Biochemist: The target is a surface-adhesin protein E-like domain-containing protein from unclassified Nitrospira, possibly just one domain of it.

Target sequence: MSFSIRFCRRWPVACGSLFIALLVLSTSPASAEWVEVGTTDEATVYADPATIQRKGDTVKMWHLHNFKTAQTVLKKSYLSSRSQDEYDCTEDRHRARASTSFSGSMGSGKVRSSYSIKGKWEPVPLGTVTHSLWKVACEKQ

Starting nanobody: QVQLVESGGGLVQAGGSLRLSCAASGSIRYPRVMGWYRQAPGKQRELVAAIDYNGETDYADSVKGRFTLSRDNAKNTVYLQMNSLKPEDTAVYYCNVDTYTDYWGQGTQVTVSS

In silico complex, binder last:
């Protein structure tokens, strides 16, 4: 059958690499791309639609804050954070469920903090980046 | 709108104790760090103690071993237990909540008499 040696010849310097990275695949741009939803004073905010998980009338989705300048808190610096919110698509509400901070931009680098949140349901304010995230999660226009 | 309600300040003799509390109300989604700063007359505001959502703390060197910070995530409330108070601890103490936007309390006076 297909042998890893044959794949090594397709990767001139990666003969020791066992990965046939190209084994794949059709790329799906929608599943691989962050969707910019707005900018705040501190960050550009992106949705990750590939992380949408629907359960009944609610939806969980991850989004990212990519900070314009390094944030330093408790002697740790970070350039981005990834957070999961849960959205109520029948009433305009959301709640926080998780957050992870990263030393690099766009979720790169080392994890600086990570925590789970038992957030309360809060209204989604009109005209906010949160409202844009809600529209993406709930697939509204 | 986030509002911070501070309590527990007052006048105390040196060597005494006080417990400050700060309750945050309003729409708080990612209360990453909560803590206390203080400002004595004619001085810059300085960090006293801060605590993240997981309970990791940072203290000013001048208060280590004497002050203990704790938080109740369900109530969005932090508590500062201040023991072995010194006249140098006299200041207005301000609650701070960091949720990507800093929120500040009105301040509560702590006065330590000799």
């Amino acid at each position: 059958m297909s042998f890893s040696i044959r794949f090594c010849r397709r990767w001139p310097v990666a003969c020791g690499s066992l990965f046939i990275a190209l084994l794949v695949l059709s790329t799906s741009p929608a599943s691989a791309e962050w969707v910019e939803v707005g900018t705040t004073d501190e960050a550009t905010v992106y949705a990750d639609p590939a992380t949408i998980q629907r359960k009944g009338d609610t939806v969980k989705m991850w989004h990212l804050h990519n900070f314009k300048t390094a944030q330093t808190v408790l002697k740790k610096s970070y350039l981005s954070s990834r957070s999961q919110d849960e959205y109520d698509c029948t009433e305009d509400r959301h709640r926080a469920r998780a957050s992870t901070s990263f030393s690099g931009s766009m979720g790169s680098g080392k994890v600086r903090s990570s925590y789970s949140i038992k957030g309360k349901w809060e209204p989604v304010p009109l005209g906010t980046v949160t409202h844009s995230l809600w529209k993406v999660a709930c697939e509204k226009q | 709108q986030v509002q911070l309600v501070e309590s527990g300040g007052g006048l105390v003799q040196a060597g005494g104790s006080l417990r400050l509390s700060c309750a945050a109300s309003g729409s708080i989604r990612y209360p990453r760090v909560m803590g206390w700063y203080r400002q004595a007359p004619g001085k810059q505001r300085e960090l006293v103690a801060a605590i993240d959502y997981n309970g990791e703390t940072d203290y000013a060197d001048s208060v280590k071993g004497r002050f203990t910070l704790s938080r109740d995530n369900a109530k969005n409330t932090v508590y500062l237990q201040m023991n072995s108070l010194k006249p140098e601890d006299t200041a207005v103490y301000y609650c701070n909540v960091d949720t990507y936007t800093d929120y500040w309390g009105q301040g509560t006076q702590v006065t330590v008499s000799s």

Structural biologist: All structures and effects described here come from a prediction model and may not reflect real binding.

Biochemist: Numbering sequentially along each chain, what do the nanobody edits Val33→Leu and Tyr53→Gly do?

Structural biologist: They are predicted to be very harmful. Val33 in CDR1 lies against the target's Val73 and Leu74, and Tyr53 in CDR2 against its Tyr115 and Ile117. The mutant has no reliable pose. Leucine adds bulk and glycine removes a ring, so either could be responsible.

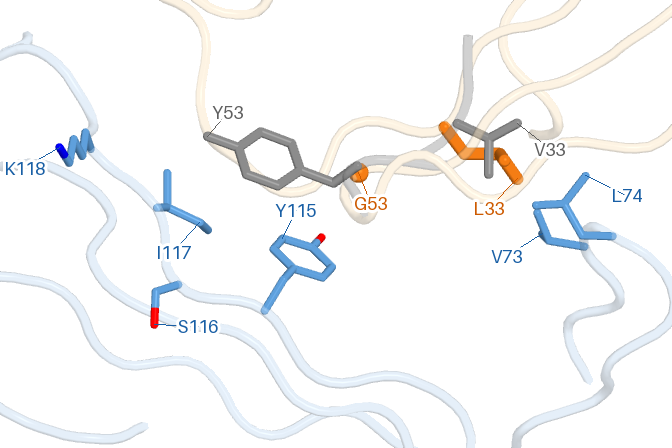
Val33→Leu and Tyr53→Gly overlaid on the earlier pose near target Val73, Leu74, Tyr115 and Ile117, with old side chains gray, new ones orange and target residues blue. Dashes in these pictures mark polar contacts in a single prediction; the discussion ignores those that don't recur across predictions.

Biochemist: What about Ser27→Arg with Tyr53→Trp?

Structural biologist: The calculation strongly disfavors them. Ser27 in CDR1 only grazes the target's Glu122, and no trustworthy complex emerges with arginine there. Tryptophan may be too large for position 53, but the effects can't be separated.

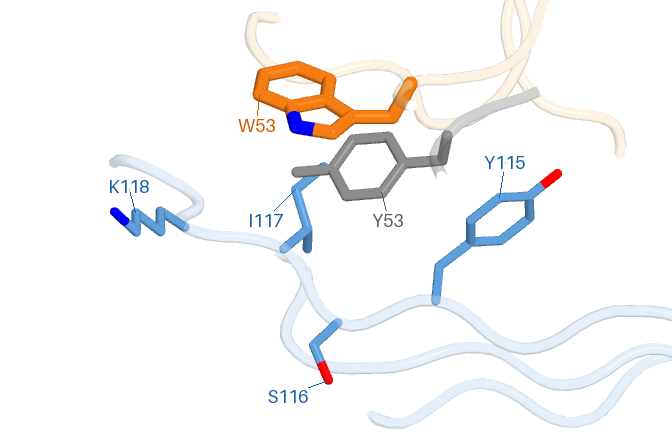
Tyr53→Trp beside target Tyr115 and Ile117.

Biochemist: And Tyr53→Val alone?

Structural biologist: That mutant is much less likely to bind, by the model, and its placement is uncertain. Valine is hydrophobic, but probably too short to replace a ring spread across the target's Tyr115 and Ile117.

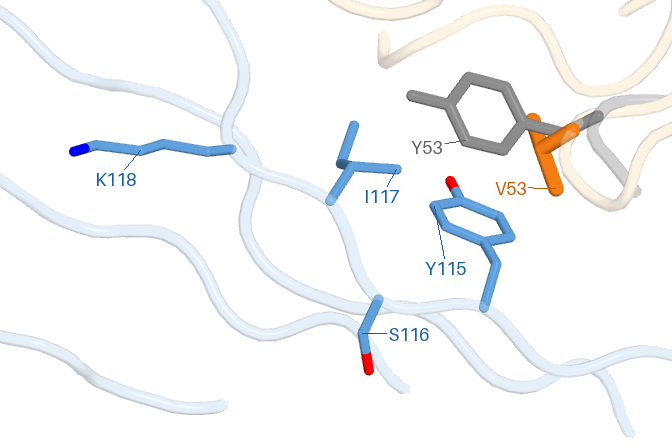
Tyr53→Val near target Tyr115 and Ile117.

Biochemist: How do Tyr30→Phe and Thr101→Gly fare?

Structural biologist: They are predicted to be highly advantageous, giving the best design so far. Tyr30 in CDR1 touches the target's Ser83, Ala96, Ser99 and Ile117 and hydrogen-bonds to its Asp85. Phe30, lacking the hydroxyl, settles against Ser99, Tyr115 and Ile117. The nanobody's Asp52 gains packing and a hydrogen bond with Tyr115, while its Arg29 trades a bond to target Thr130 for contact with Ala96. Position 101 in CDR3 makes no lasting contact either way, though this pair alone can't assign the credit.

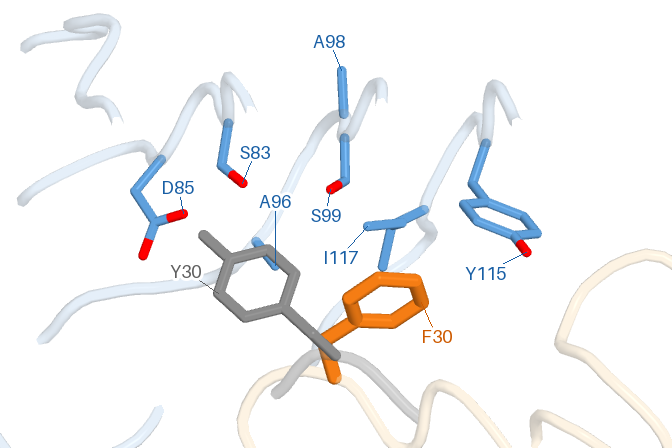
Tyr30→Phe among target Asp85, Ser99, Tyr115 and Ile117.

Biochemist: From that design, what about Phe30→Ile with Tyr100→Thr?

Structural biologist: The pair is predicted to be severely damaging, and the model can't place the mutant reliably. Tyr100 in CDR3 has no steady contact in this background, so I suspect the loss of Phe30's flat face against the target's Tyr115 and Ile117.

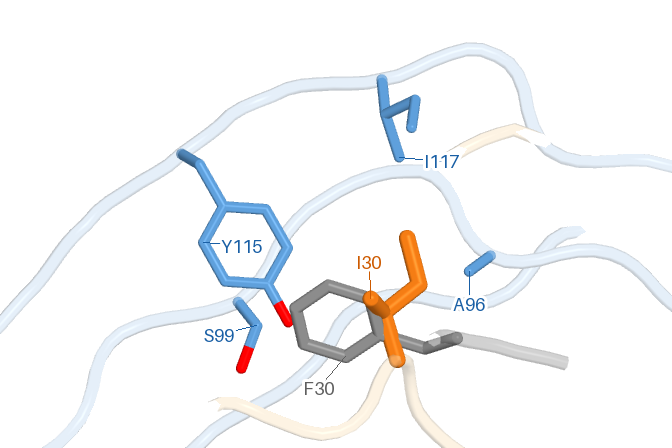
Phe30→Ile near target Ser99, Tyr115 and Ile117.

Biochemist: Tyr53→Leu together with Asp58→Gln?

Structural biologist: Strongly disfavored by the calculation, with no dependable pose. Leucine can't make the hydrogen bond Tyr53 now forms with the backbone of target Lys118. Glutamine removes the charge behind CDR2 Asp58's salt bridge to target Lys75. Either loss could matter.

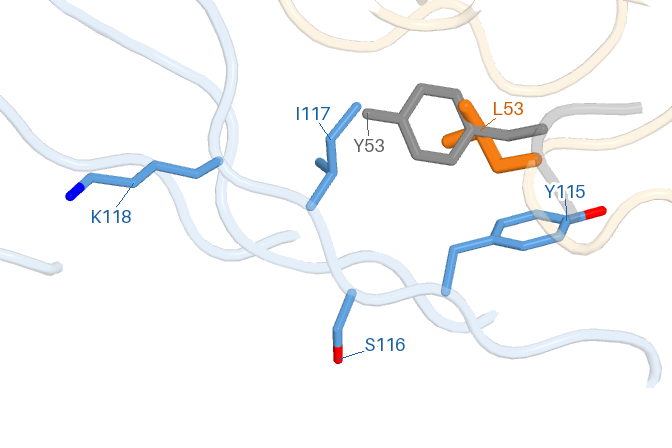
Tyr53→Leu beside target Tyr115, Ile117 and Lys118.

Biochemist: What does Val33→Ile do?

Structural biologist: It is predicted to be very harmful. Valine rests against the target's Val73, and one added carbon leaves no convincing complex. The spot may be too tight for more bulk, which would fit the earlier leucine mutant too.

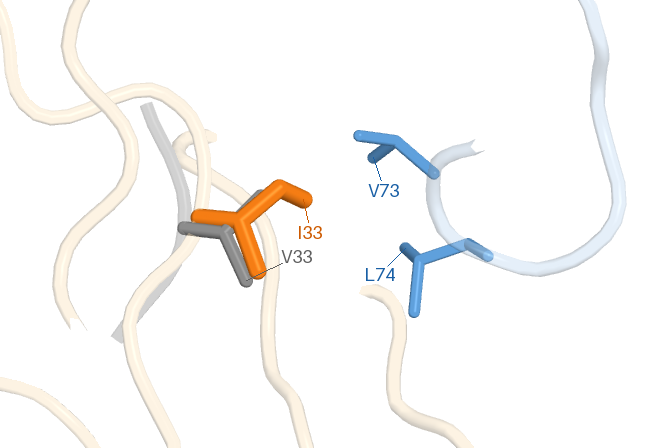
Val33→Ile next to target Val73 and Leu74.

Biochemist: And Asp58→Glu with Asp98→Tyr?

Structural biologist: This mutant is more likely to bind, by the model, and becomes the best design so far. Glu58 gives up the salt bridge and lies along the target's Leu74 and Lys75. In CDR3, Asp98 has no stable partner, whereas Tyr98 covers target Val73 and hydrogen-bonds to Gln71 and Tyr78. The nanobody's Arg32 switches its hydrogen bond from target Tyr78 to Ser99 and leans on Tyr115. The new tyrosine is a plausible contributor, but neither edit is isolated.

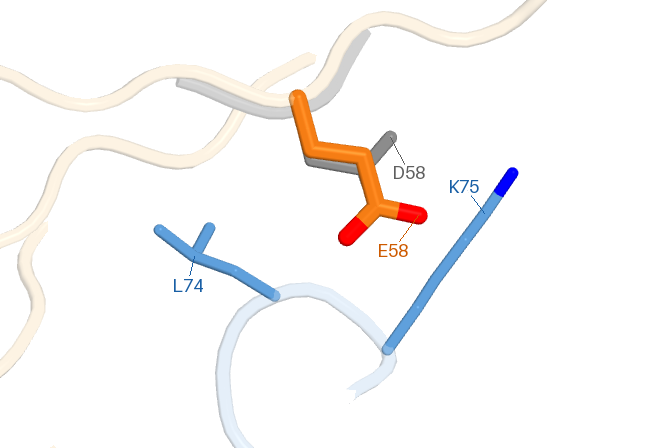
Asp58→Glu beside target Leu74 and Lys75.

Biochemist: What happens with Phe30→Tyr in this background?

Structural biologist: The reversal is predicted to be highly damaging. Tyr30 hydrogen-bonds to the target's Asp85 and the backbone of Gln84 and Ala98, but leaves Tyr115. The nanobody's Arg29 loses its packing against Asp85 and Ala96, and its Asp52 loses the bond to Tyr115. Gains at its Arg32 and Tyr98 don't compensate. The hydroxyl seems to draw the ring into a poorer position, so added hydrogen bonds needn't help.

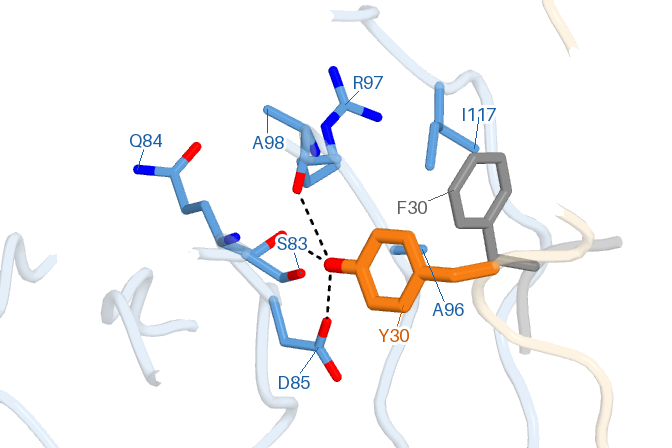
Phe30→Tyr near target Gln84, Asp85 and Ala98.

Biochemist: And Phe30→Tyr combined with Thr57→Ser?

Structural biologist: The calculation strongly disfavors this too. Tyr30 makes the same hydrogen bonds, with the same losses at the nanobody's Arg29 and Asp52. Ser57 in CDR2 drops threonine's faint contact with target Leu74, but the tyrosine seems explanation enough.

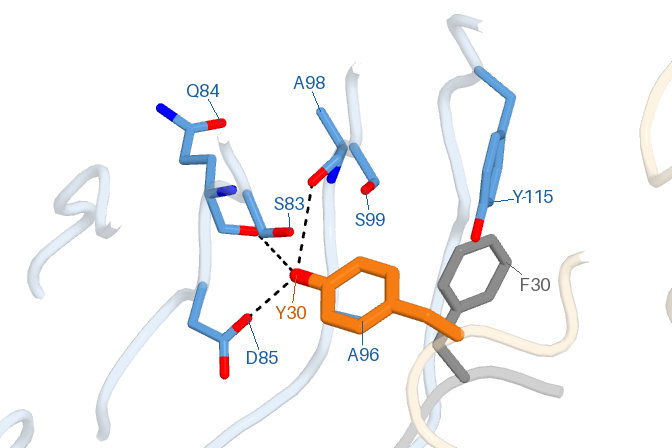
Phe30→Tyr among target Gln84, Asp85, Ala98 and Tyr115.

Biochemist: What about Ile28→Leu with Tyr100→Ile?

Structural biologist: By the model, binding is far less likely, and the pose is unresolved. Ile28 in CDR1 just brushes target Glu122, while Tyr100 now rests on the target's His65 and Phe67. Losing that ring or reshaping CDR1 could each be the cause.

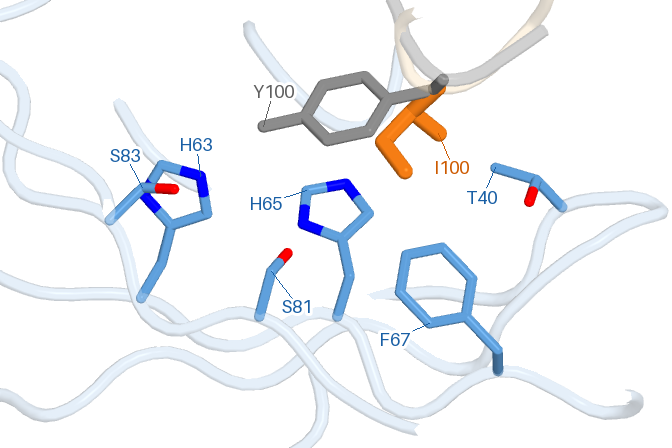
Tyr100→Ile near target His65 and Phe67.

Biochemist: How does Tyr53→Asp fare?

Structural biologist: It is predicted to be very harmful, leaving no credible pose. A short, charged side chain probably can't cover the target's Tyr115 and Ile117 or reach the Lys118 backbone as tyrosine does.

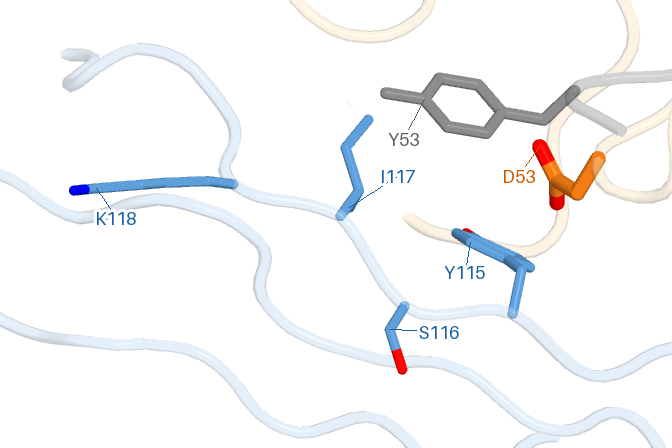
Tyr53→Asp near target Tyr115, Ile117 and Lys118.

Biochemist: Phe30→Lys with Tyr53→Trp?

Structural biologist: Heavily disfavored by the calculation, again without a reliable complex. Both original rings meet the target's Tyr115 and Ile117. Lysine brings charge to that largely nonpolar patch and tryptophan brings bulk, but their shares are unknown.

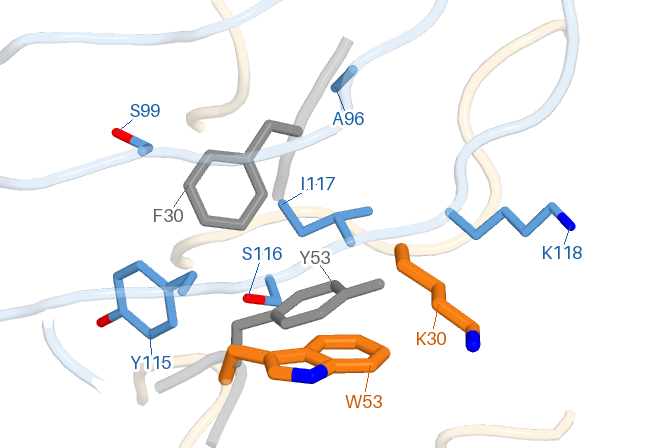
Phe30→Lys and Tyr53→Trp around target Tyr115 and Ile117.

Biochemist: What does Arg32→His do?

Structural biologist: The prediction is severe damage. Arg32 in CDR1 hydrogen-bonds to target Ser99 and lies against Tyr115, whereas histidine only skims Tyr115 and Ile117. The nanobody's Arg29, Asp52 and Glu58 also lose some packing. Arginine's reach appears important.

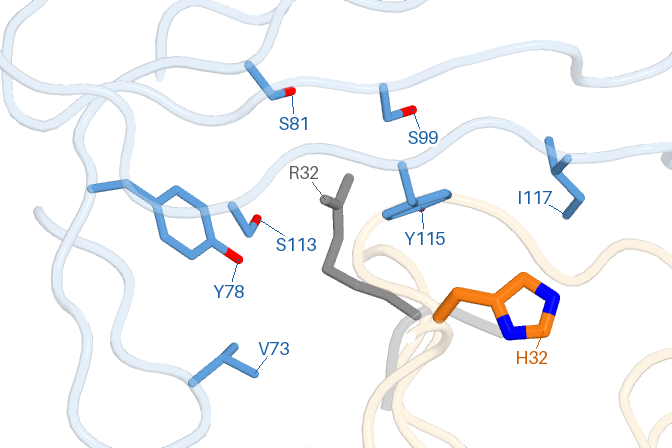
Arg32→His near target Ser99, Tyr115 and Ile117.

Biochemist: And Pro31→Ile?

Structural biologist: It is predicted to be helpful and is carried into the best design so far. The contacts don't explain why: neither residue steadily touches the target, and neighboring Phe30 loses contact with target Ser99. Removing proline's backbone constraint may let CDR1 settle better.

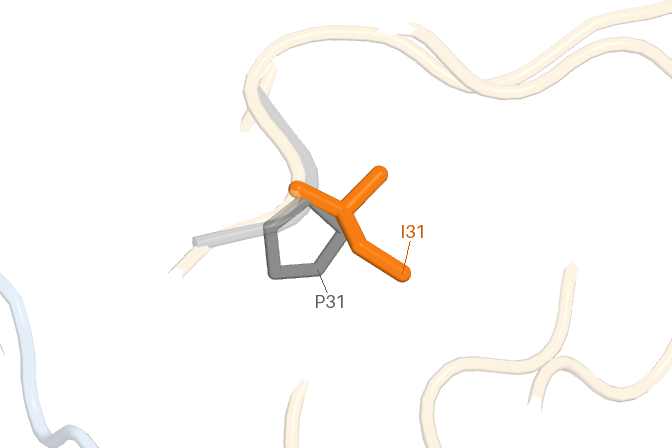
Pro31→Ile, with no target residue near enough to draw.

Biochemist: What about Tyr100→Thr with Gly101→Asn?

Structural biologist: They are predicted to be tolerated, with no clear change, so the best design so far stays. Thr100 gives up tyrosine's packing on target His65 and Phe67, only grazing His65 and Glu42. Asn101, like glycine, hardly reaches Glu42. The ring looks dispensable here, which supports suspecting Phe30→Ile in the earlier Thr100 mutant.

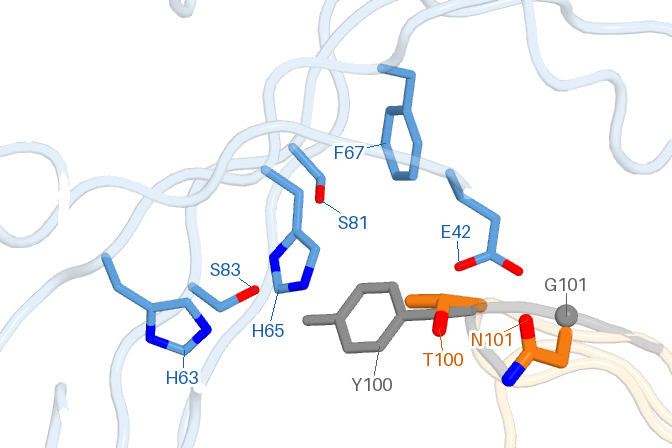
Tyr100→Thr and Gly101→Asn near target Glu42, His65 and Phe67.

Biochemist: And Arg29→Ser with Tyr53→His?

Structural biologist: The calculation disfavors them, and they aren't kept. Arg29 in CDR1 forms a salt bridge with target Asp85 and lies against His94 and Ala96, while serine makes only glancing contact. His53 still covers the target's Tyr115 and Ile117 but loses the Lys118 backbone bond. Either loss may outweigh the contacts gained by the nanobody's Phe30 and Tyr100.

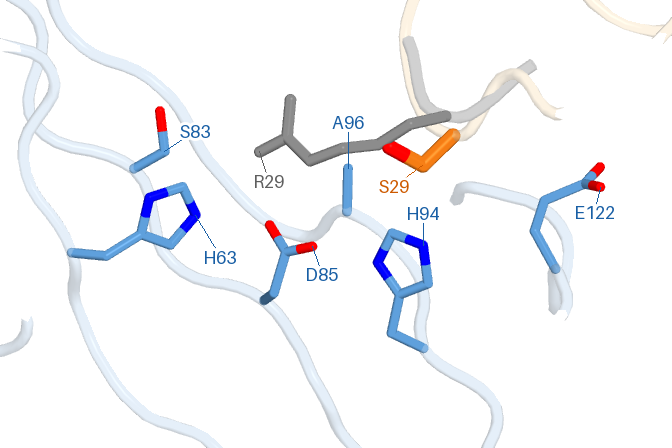
Arg29→Ser near target Asp85, His94 and Ala96.

Biochemist: Which design is best overall?

Structural biologist: The one carrying Tyr30→Phe, Pro31→Ile, Asp58→Glu, Asp98→Tyr and Thr101→Gly. The calculation strongly favors it over the start and is confident of its interface.

Final nanobody: QVQLVESGGGLVQAGGSLRLSCAASGSIRFIRVMGWYRQAPGKQRELVAAIDYNGETEYADSVKGRFTLSRDNAKNTVYLQMNSLKPEDTAVYYCNVYTYGDYWGQGTQVTVSS

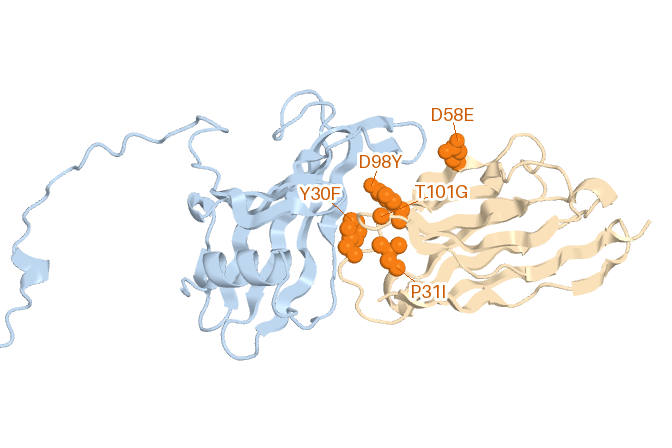
The final complex, with the target pale blue, the nanobody pale orange and side chains that differ from the start as orange spheres.

Biochemist: So what does this target want from a binder?

Structural biologist: The predictions favor rings against its Tyr115 and Ile117: phenylalanine at nanobody position 30, and tyrosine at 53, which also bonds to the Lys118 backbone. They favor long Arg32 reaching target Tyr78 and Ser99, and compact Val33 against target Val73. With less certainty, they favor Arg29 paired with target Asp85, Tyr98 by target Gln71 and Tyr78 together with Glu58 along Lys75, and, away from the target, isoleucine over proline at 31. Positions 100 and 101 seem more forgiving. The edits to avoid, by the model, are adding a hydroxyl at 30, shortening 32, enlarging 33 and removing the ring at 53.